# A minibinder against a YraN family protein

The target is a YraN family protein from Bdellovibrionales.

Target sequence: MPASKNTLHWSHSRGVQAELAVANYFTKKHFVILKSRFRTVYAEIDLIVESRDHEIWILEIKTLSSFDFLDVRVSWKQKERLKRAHLFVQSRTPKRVRLALAFVDRAGEVLVIEDF

Starting binder: MRSTSEALVDAFRRFVERIGADATITVSFSNPDDDSPEALLLVVNAILTVAGMLTDDPDDLRELLEELEDVVEDRGPDLVEKVRRIFDAIMESR

In silico complex, binder last:
Amino acid sequence: MPASKNTLHWSHSRGVQAELAVANYFTKKHFVILKSRFRTVYAEIDLIVESRDHEIWILEIKTLSSFDFLDVRVSWKQKERLKRAHLFVQSRTPKRVRLALAFVDRAGEVLVIEDF
Amino acid sequence: MRSTSEALVDAFRRFVERIGADATITVSFSNPDDDSPEALLLVVNAILTVAGMLTDDPDDLRELLEELEDVVEDRGPDLVEKVRRIFDAIMESR
């Protein structure tokens, strides 16, 4: 049986499960989920949520892909993309817009780092 | 007195202050009492990923690595080696 086809399906399913884990984490904190996988001319934003204080948060979701630690990627281009996405969303609303990263492990545990 | 996860976050906050980043860093967990190696590696992954976005200076990142290694040192050499491997992967991805 070709492992490549099974691996591809599993990777896609894991991305959906990571998104659900993050959405659930924020819902439990009384945030409202506004959009997921929101495409702009500058960037695709993984999740957009709103706090009880009416602040908009745009989220980038990072998953540990396999074996606990090896697929975290960091680049200057990623920071610039996130900066452009932040400015774009801020231009579309009078509400304060915040940027955060959400990290999800294979067990579905979530860690969030804000305002970097 | 602090959990290992909180000690890792403290090292990250010192790093942010040390490099002069204008950032108000808040770290939140779904399960803050989890001290398992997997939970600690999630924290280390997050910290090193964001640190790499905050500075291009490899010496700043190596200093952070050393502090993270010190925090987990008493948990055994396997965990220290995994922290090191996460750092190496992040440095290679830059």
């Amino acid at each position: 049986m070709p492992a490549s086809k099974n691996t591809l399906h599993w990777s896609h399913s894991r991305g959906v499960q990571a998104e659900l884990a993050v959405a659930n984490y924020f819902t439990k904190k009384h945030f409202v989920i506004l959009k997921s996988r929101f495409r702009t001319v500058y960037a695709e934003i993984d999740l957009i949520v709103e706090s009880r204080d009416h602040e908009i948060w745009i989220l980038e979701i990072k998953t540990l892909s396999s074996f606990d630690f090896l697929d975290v990627r960091v680049s200057w281009k990623q920071k610039e993309r996130l900066k452009r996405a932040h400015l774009f969303v801020q231009s579309r609303t009078p509400k304060r817009v915040r940027l955060a990263l959400a990290f999800v492990d294979r067990a579905g545990e979530v860690l969030v780092i804000e305002d970097f | 007195m602090r959990s290992t996860s909180e000690a890792l976050v403290d090292a990250f906050r010192r790093f942010v202050e040390r490099i002069g980043a204008d950032a108000t860093i808040t770290v939140s967990f779904s399960n803050p009492d989890d001290d398992s190696p997997e939970a600690l590696l999630l924290v280390v992954n997050a910290i090193l990923t964001v640190a790499g976005m905050l500075t291009d200076d490899p010496d700043d990142l190596r200093e952070l690595l050393e502090e993270l290694e010190d925090v987990v040192e008493d948990r055994g050499p396997d965990l220290v080696e995994k922290v090191r491997r996460i750092f190496d992967a992040i440095m290679e991805s830059r």

None of these binders has been made or assayed, so every structure and binding effect described is a prediction.

## The binder's second helix

The first mutant, Asn45Asp/Ile90Tyr, is predicted to be harmful. In helix 2, Asn45 packs against target Leu64 and Val72, while Asp keeps only Leu64. Ile90, in helix 4, grazes target Val72, and Tyr finds no stable partner. A charge beside nonpolar side chains may be costly, but either mutation could be responsible.

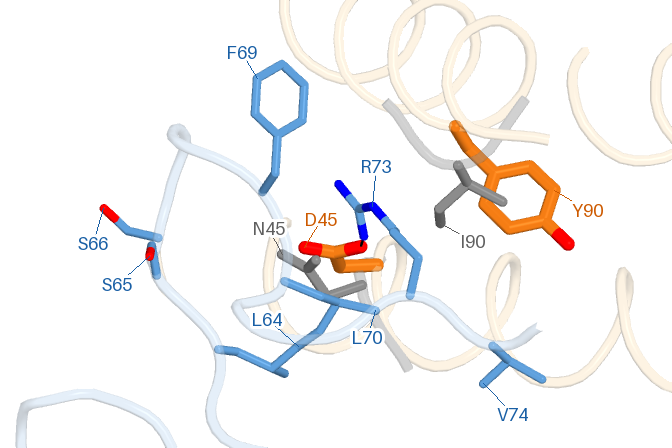
Asn45Asp/Ile90Tyr near target Leu64, Phe69 and Leu70, with old side chains gray, new ones orange and target residues blue. These views use one predicted model apiece and draw its polar contacts as dashes; the text follows the consensus of the predictions, so the two can differ.

With Leu42Lys/Ile47Glu, predicted affinity falls. Leu42 lies against target Leu64, Phe103, Asp105, Glu109 and Leu111. Lys forms a salt bridge to Asp105 but loses Phe103, Glu109 and Leu111, probably a poor exchange. Position 47 only brushes target Ile113 either way. The starting binder remains the parent sequence.

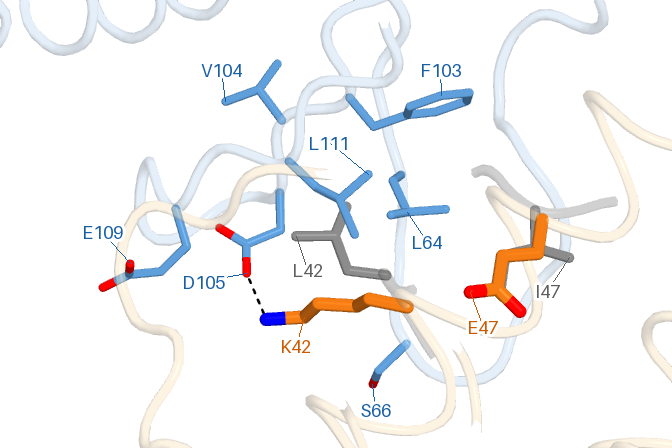
Leu42Lys/Ile47Glu with target Leu64, Phe103, Asp105 and Leu111.

## Strand 1 and its surroundings

Phe29Met is predicted to be helpful. Both side chains pack on target Leu111 from the binder's strand 1, and flexible Met may fit more comfortably than a rigid ring. Elsewhere, binder Glu38 gains contact with target Phe67, and binder Lys82 forms a salt bridge with target Asp68. This mutant becomes the parent sequence.

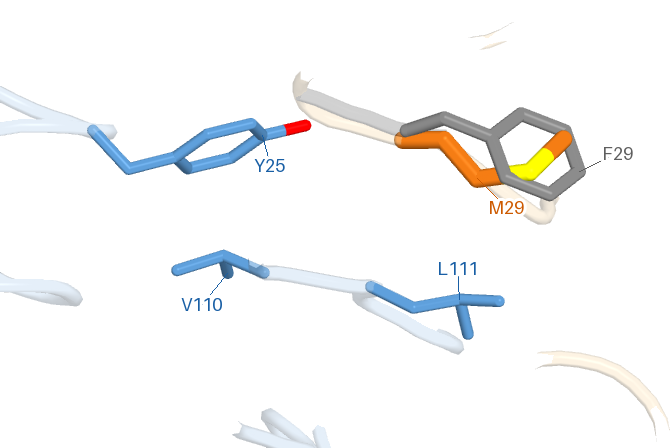
Phe29Met beside target Tyr25, Val110 and Leu111.

Predicted binding is essentially unchanged by Asn45Phe/Lys82Ala. Asn45 now touches target Leu64 and Leu70, whereas Phe spreads over Lys62, Thr63, Leu64, Val72 and Phe103. Ala82 meets target Phe67 but gives up the bridge to Asp68. Gain and loss may cancel, and neither mutation is kept.

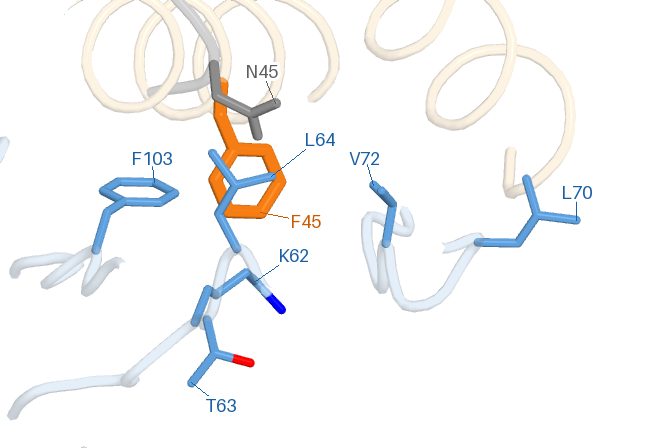
Asn45Phe among target Lys62, Leu64, Val72 and Phe103.

Thr24Ser is predicted to be harmless, with no benefit to carry forward. Either residue in this binder loop barely reaches target Glu114 and Asp115, so the methyl group of Thr seems dispensable.

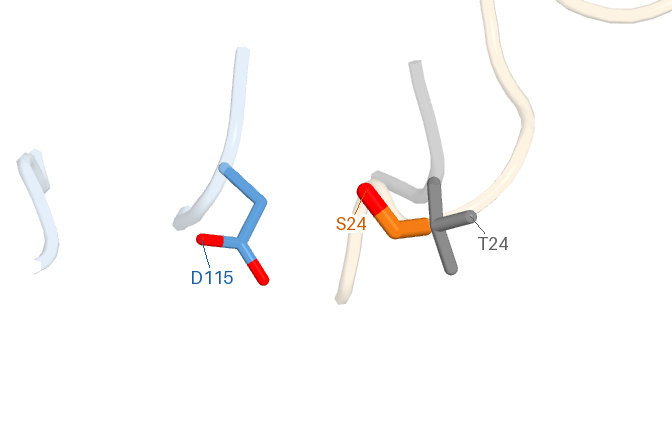
Thr24Ser next to target Asp115.

Thr49Asp/Ile90Leu also leaves predicted affinity about level, and the parent sequence stands. Thr49, in helix 2, packs on target Val74 and Phe103. Asp exchanges Val74 for Leu70 and forms a salt bridge with target Lys62, which may offset the cost of a charge here. Position 90 has no lasting target contact before or after.

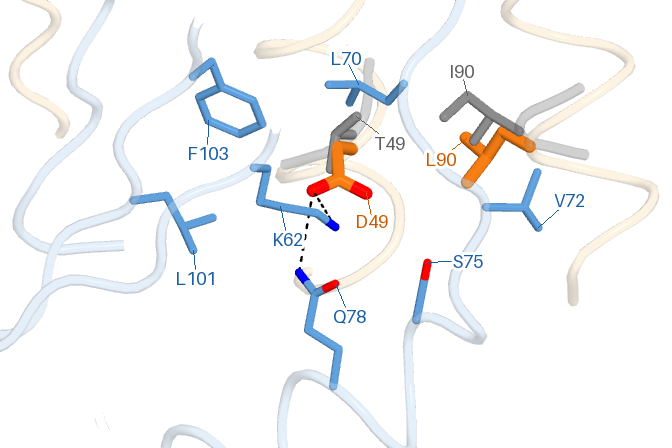
Thr49Asp/Ile90Leu with target Lys62, Leu70 and Phe103.

Predicted binding is reduced by Met29Val, so Met stays. Val still packs on target Leu111, and the contacts alone do not explain the drop. Since Met outperforms both Phe and Val, the site may prefer a long, unbranched side chain.

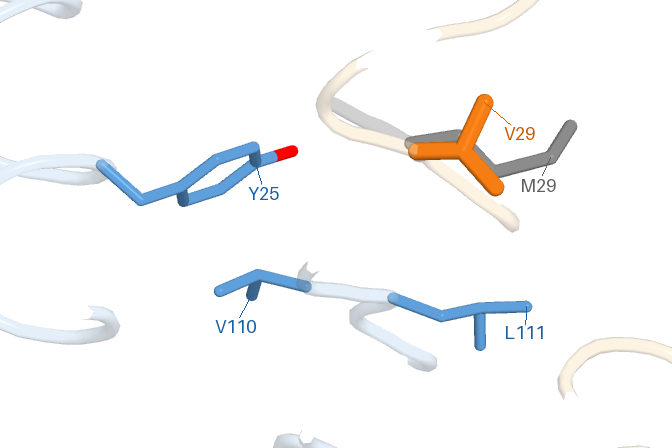
Met29Val beside target Tyr25, Val110 and Leu111.

## Where helix 2 crosses the target's sheet

For Phe12Tyr/Ala46Val, predicted affinity falls sharply. Position 12, in helix 1, only skims target Ile113 with either ring. Ala46 sits against target Phe103 and Leu111, and Val reaches Ile113 as well. However, binder Ile25, Ser30 and Leu42 lose their packing on target Phe116, Val110 and Phe103, respectively. Extra bulk may be wedging the surfaces apart.

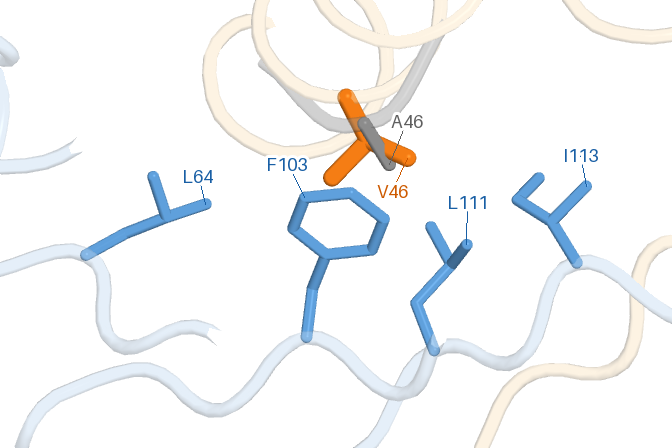
Ala46Val against target Phe103, Leu111 and Ile113.

Ala46Thr/Gly52Pro is predicted to be very harmful. Thr likewise adds target Ile113, while binder Val27 loses that residue and binder Ile25 and Val50 lose target Phe116. Gly52 grazes target Trp76, but Pro has no steady contact and may distort helix 2. Both branched replacements for Ala46 suggest crowding, although neither is tested alone.

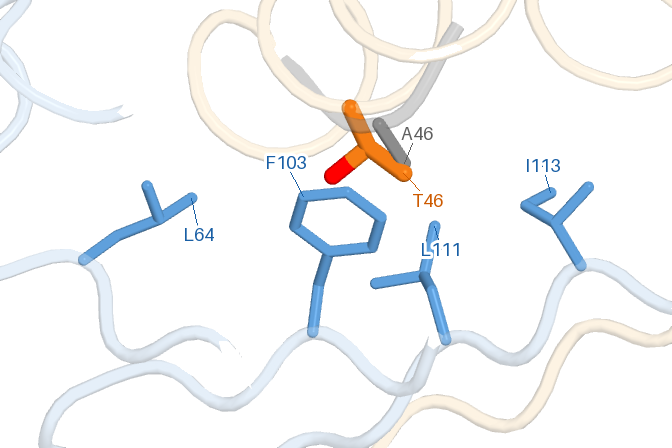
Ala46Thr against target Phe103, Leu111 and Ile113.

Predicted binding is greatly reduced with Ile47Pro/Ile90Arg. The original residues hardly engage the target, yet the mutant cannot be placed reliably, leaving its contacts unknown. Proline lacks the backbone NH that a helix needs, so damage to helix 2 is plausible. The parent sequence still carries only Phe29Met.

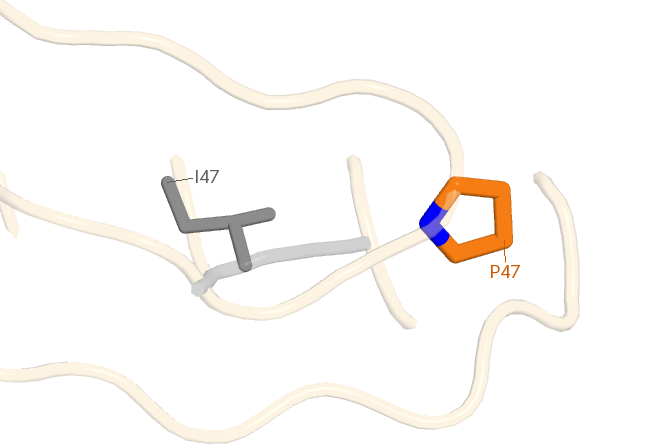
Ile47Pro, with the mutant laid onto the parent sequence's pose and no target residue near enough to draw.

## The rim of the interface

Ser30Phe lowers predicted affinity. Just beyond strand 1, Ser30 hydrogen-bonds to target Glu109 and the backbone of Val110. Phe retains packing on target Tyr25 and the backbone pairing with Val110, but cannot make the hydroxyl's bonds, which probably explains the loss. Binder contacts with target Phe67, Asp68 and Phe69 also weaken.

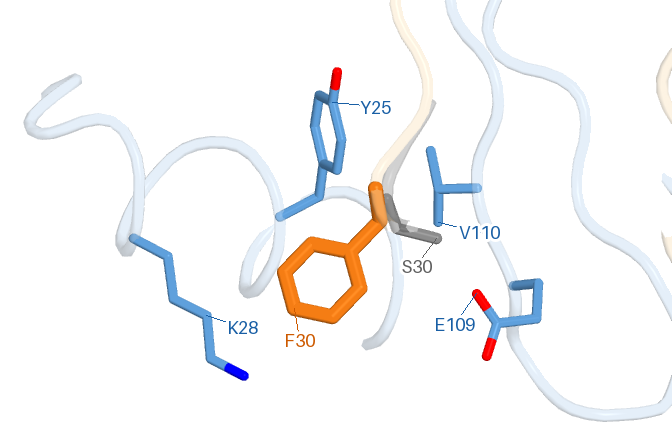
Ser30Phe near target Tyr25, Glu109 and Val110.

Phe12His/Glu38Gln is predicted to be neutral and is not retained. His loses the faint contact with target Ile113. Glu38, in helix 2, packs on target Phe67, whereas Gln only brushes Phe67 and Asp105 through Ala107. Neither original contact appears essential.

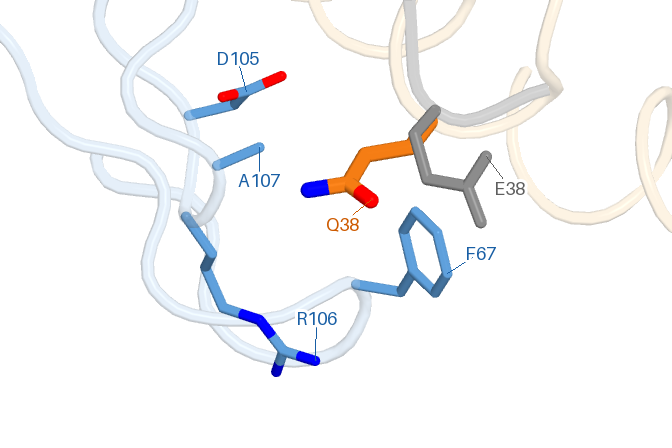
Glu38Gln near target Phe67, Asp105, Arg106 and Ala107.

With Ser28Tyr/Asn31Ser, predicted binding is reduced. Tyr preserves the backbone pairing of Ser28 with target Val112, packs on Trp57, Val112 and Glu114, and hydrogen-bonds to Glu114. In the following loop, Ser31 hydrogen-bonds to target Glu109, which Asn hardly reaches. These added contacts leave the decline unexplained, and the mutant is dropped.

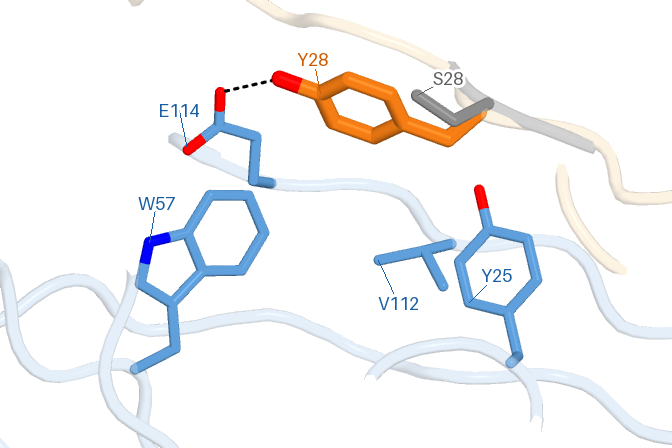
Ser28Tyr with target Tyr25, Trp57, Val112 and Glu114.

Gly52Ala/Glu73Pro makes little difference to predicted affinity and is set aside. Ala grazes target Trp76 as Gly does, and position 73, in helix 3, has no stable target contact either way. The bridge from binder Lys82 to target Asp68 disappears without evident cost.

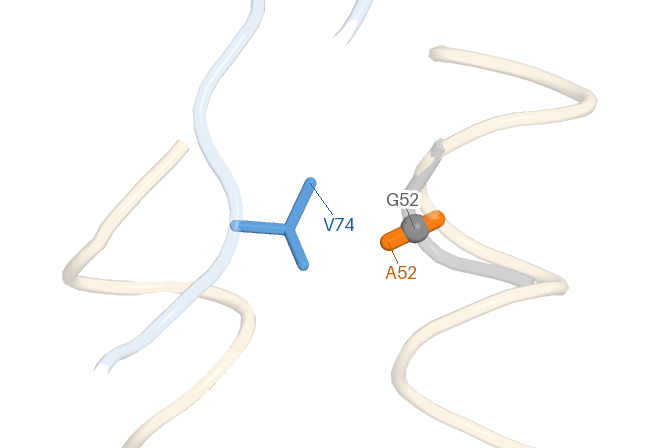
Gly52Ala near target Val74.

Phe12Arg/Glu38Lys is predicted to be harmful. Arg, like Phe, barely meets target Ile113, while Lys loses the packing on target Phe67. Binder Ile25 also leaves target Phe116, and the Lys82 bridge breaks. Because His and Gln are tolerated at these positions, added positive charge may be the problem, at either site.

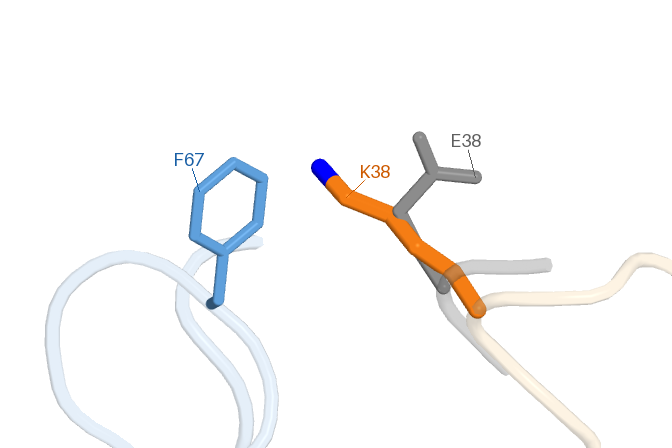
Glu38Lys near target Phe67.

Predicted affinity also falls with Glu38Pro/Leu42Val. Pro loses target Phe67, and the shorter Val keeps only target Leu64 from the broad patch that Leu42 covers. As with Lys42, losing target Phe103 and Leu111 is a likely cause, though the proline may contribute. Neither this mutant nor the previous one is kept.

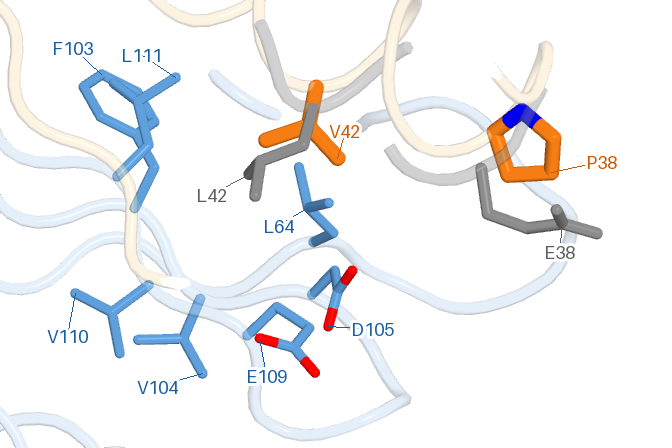
Glu38Pro/Leu42Val with target Leu64, Phe103, Asp105 and Leu111.

## Around the target's C-terminal tail

Predicted binding is about the same with Thr26Arg/Thr55Asp, so the parent sequence stays. In strand 1, Arg keeps the packing and backbone pairing of Thr26 with target Glu114, but approaches the like charge of target Arg98. Loop position 55 has no steady partner before or after. Backbone pairing, available to either residue, seems to matter most at position 26.

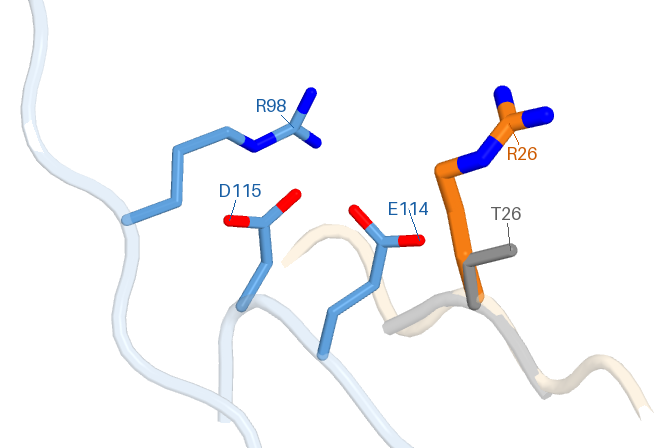
Thr26Arg with target Arg98, Glu114 and Asp115.

For Ala23Lys/Ile25Ala, predicted affinity rises. In the loop before strand 1, Ala23 barely reaches target Asp115, while Lys packs on Asp115 and Phe116. Ala25 gives up the packing of Ile on Phe116 but pairs its backbone with Asp115, to which binder Thr24 now also hydrogen-bonds. Together, the mutations appear to extend the strand pairing, and both enter the parent sequence.

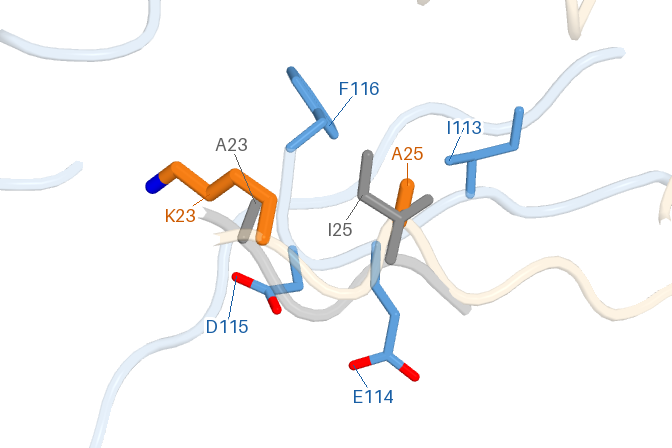
Ala23Lys/Ile25Ala along target Ile113, Glu114, Asp115 and Phe116.

Predicted binding is improved by Thr24Ser/Met53Leu, and both mutations are kept. Ser preserves the hydrogen bonds to target Asp115. In helix 2, Met53 packs on target Val74, Leu101 and Phe116, whereas Leu packs on Val74, Trp76 and Lys79, retaining the backbone hydrogen bond to Lys79. Binder Ala25 adds backbone pairing with target Glu114, although binder Val50 loses target Phe103 and Phe116. Leu is the likelier contributor, since Thr24Ser alone is neutral, but that comparison uses an earlier parent sequence.

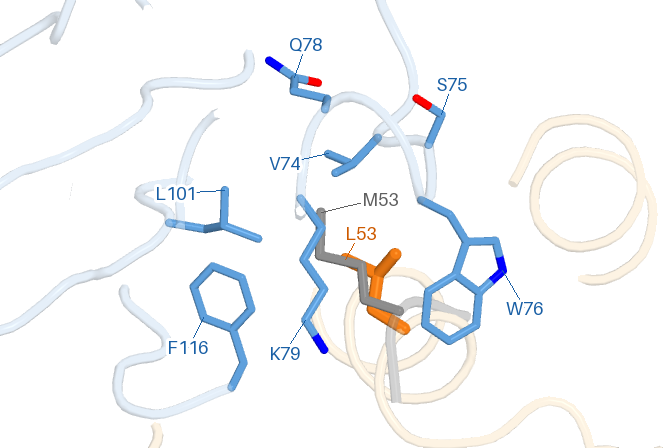
Met53Leu among target Val74, Trp76, Lys79 and Phe116.

## The interface as a whole

The best design carries Ala23Lys/Thr24Ser/Ile25Ala/Phe29Met/Met53Leu. Its interface is modelled with confidence, and its predicted binding is far better than that of the starting binder.

Final binder: MRSTSEALVDAFRRFVERIGADKSATVSMSNPDDDSPEALLLVVNAILTVAGLLTDDPDDLRELLEELEDVVEDRGPDLVEKVRRIFDAIMESR

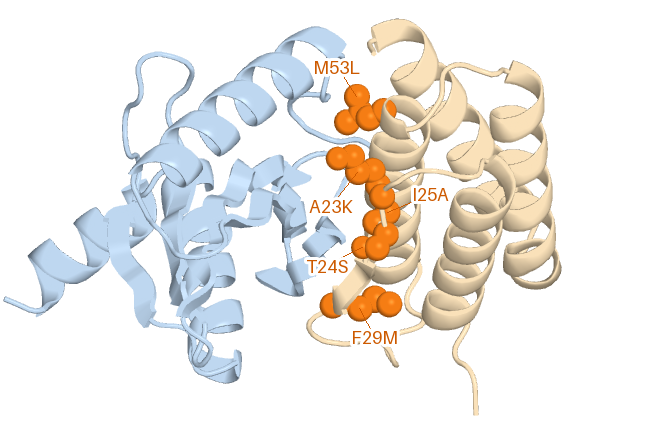
The final complex, with the target pale blue, the binder pale orange and side chains that differ from the start as orange spheres.

The predictions favor a binder whose residues 24 to 30 hydrogen-bond along target Val110 through Asp115, largely backbone to backbone. Along this stretch they prefer Lys23 together with small Ala25, Met29 against target Leu111, and Ser30 with its hydroxyl beside target Glu109. Ser or Thr can bond to target Asp115 from position 24.

Beside this strand, the favored helix 2 covers the target's hydrophobic face. It appears to need the nonpolar reach of Leu42 and the small size of Ala46 over target Phe103 and Leu111, with Leu53 near target Val74 and Trp76. Binder positions 26, 45 and 49 accept some variation, and the Lys82 salt bridge seems optional.

The predictions argue against Val29, Phe30, a shorter or charged residue at 42, branching at 46 and proline in helix 2, although the last three rest on paired mutations. Extra contacts alone do not reliably raise predicted affinity, so each new side chain is best judged by how well it preserves the strand pairing and helix packing around it.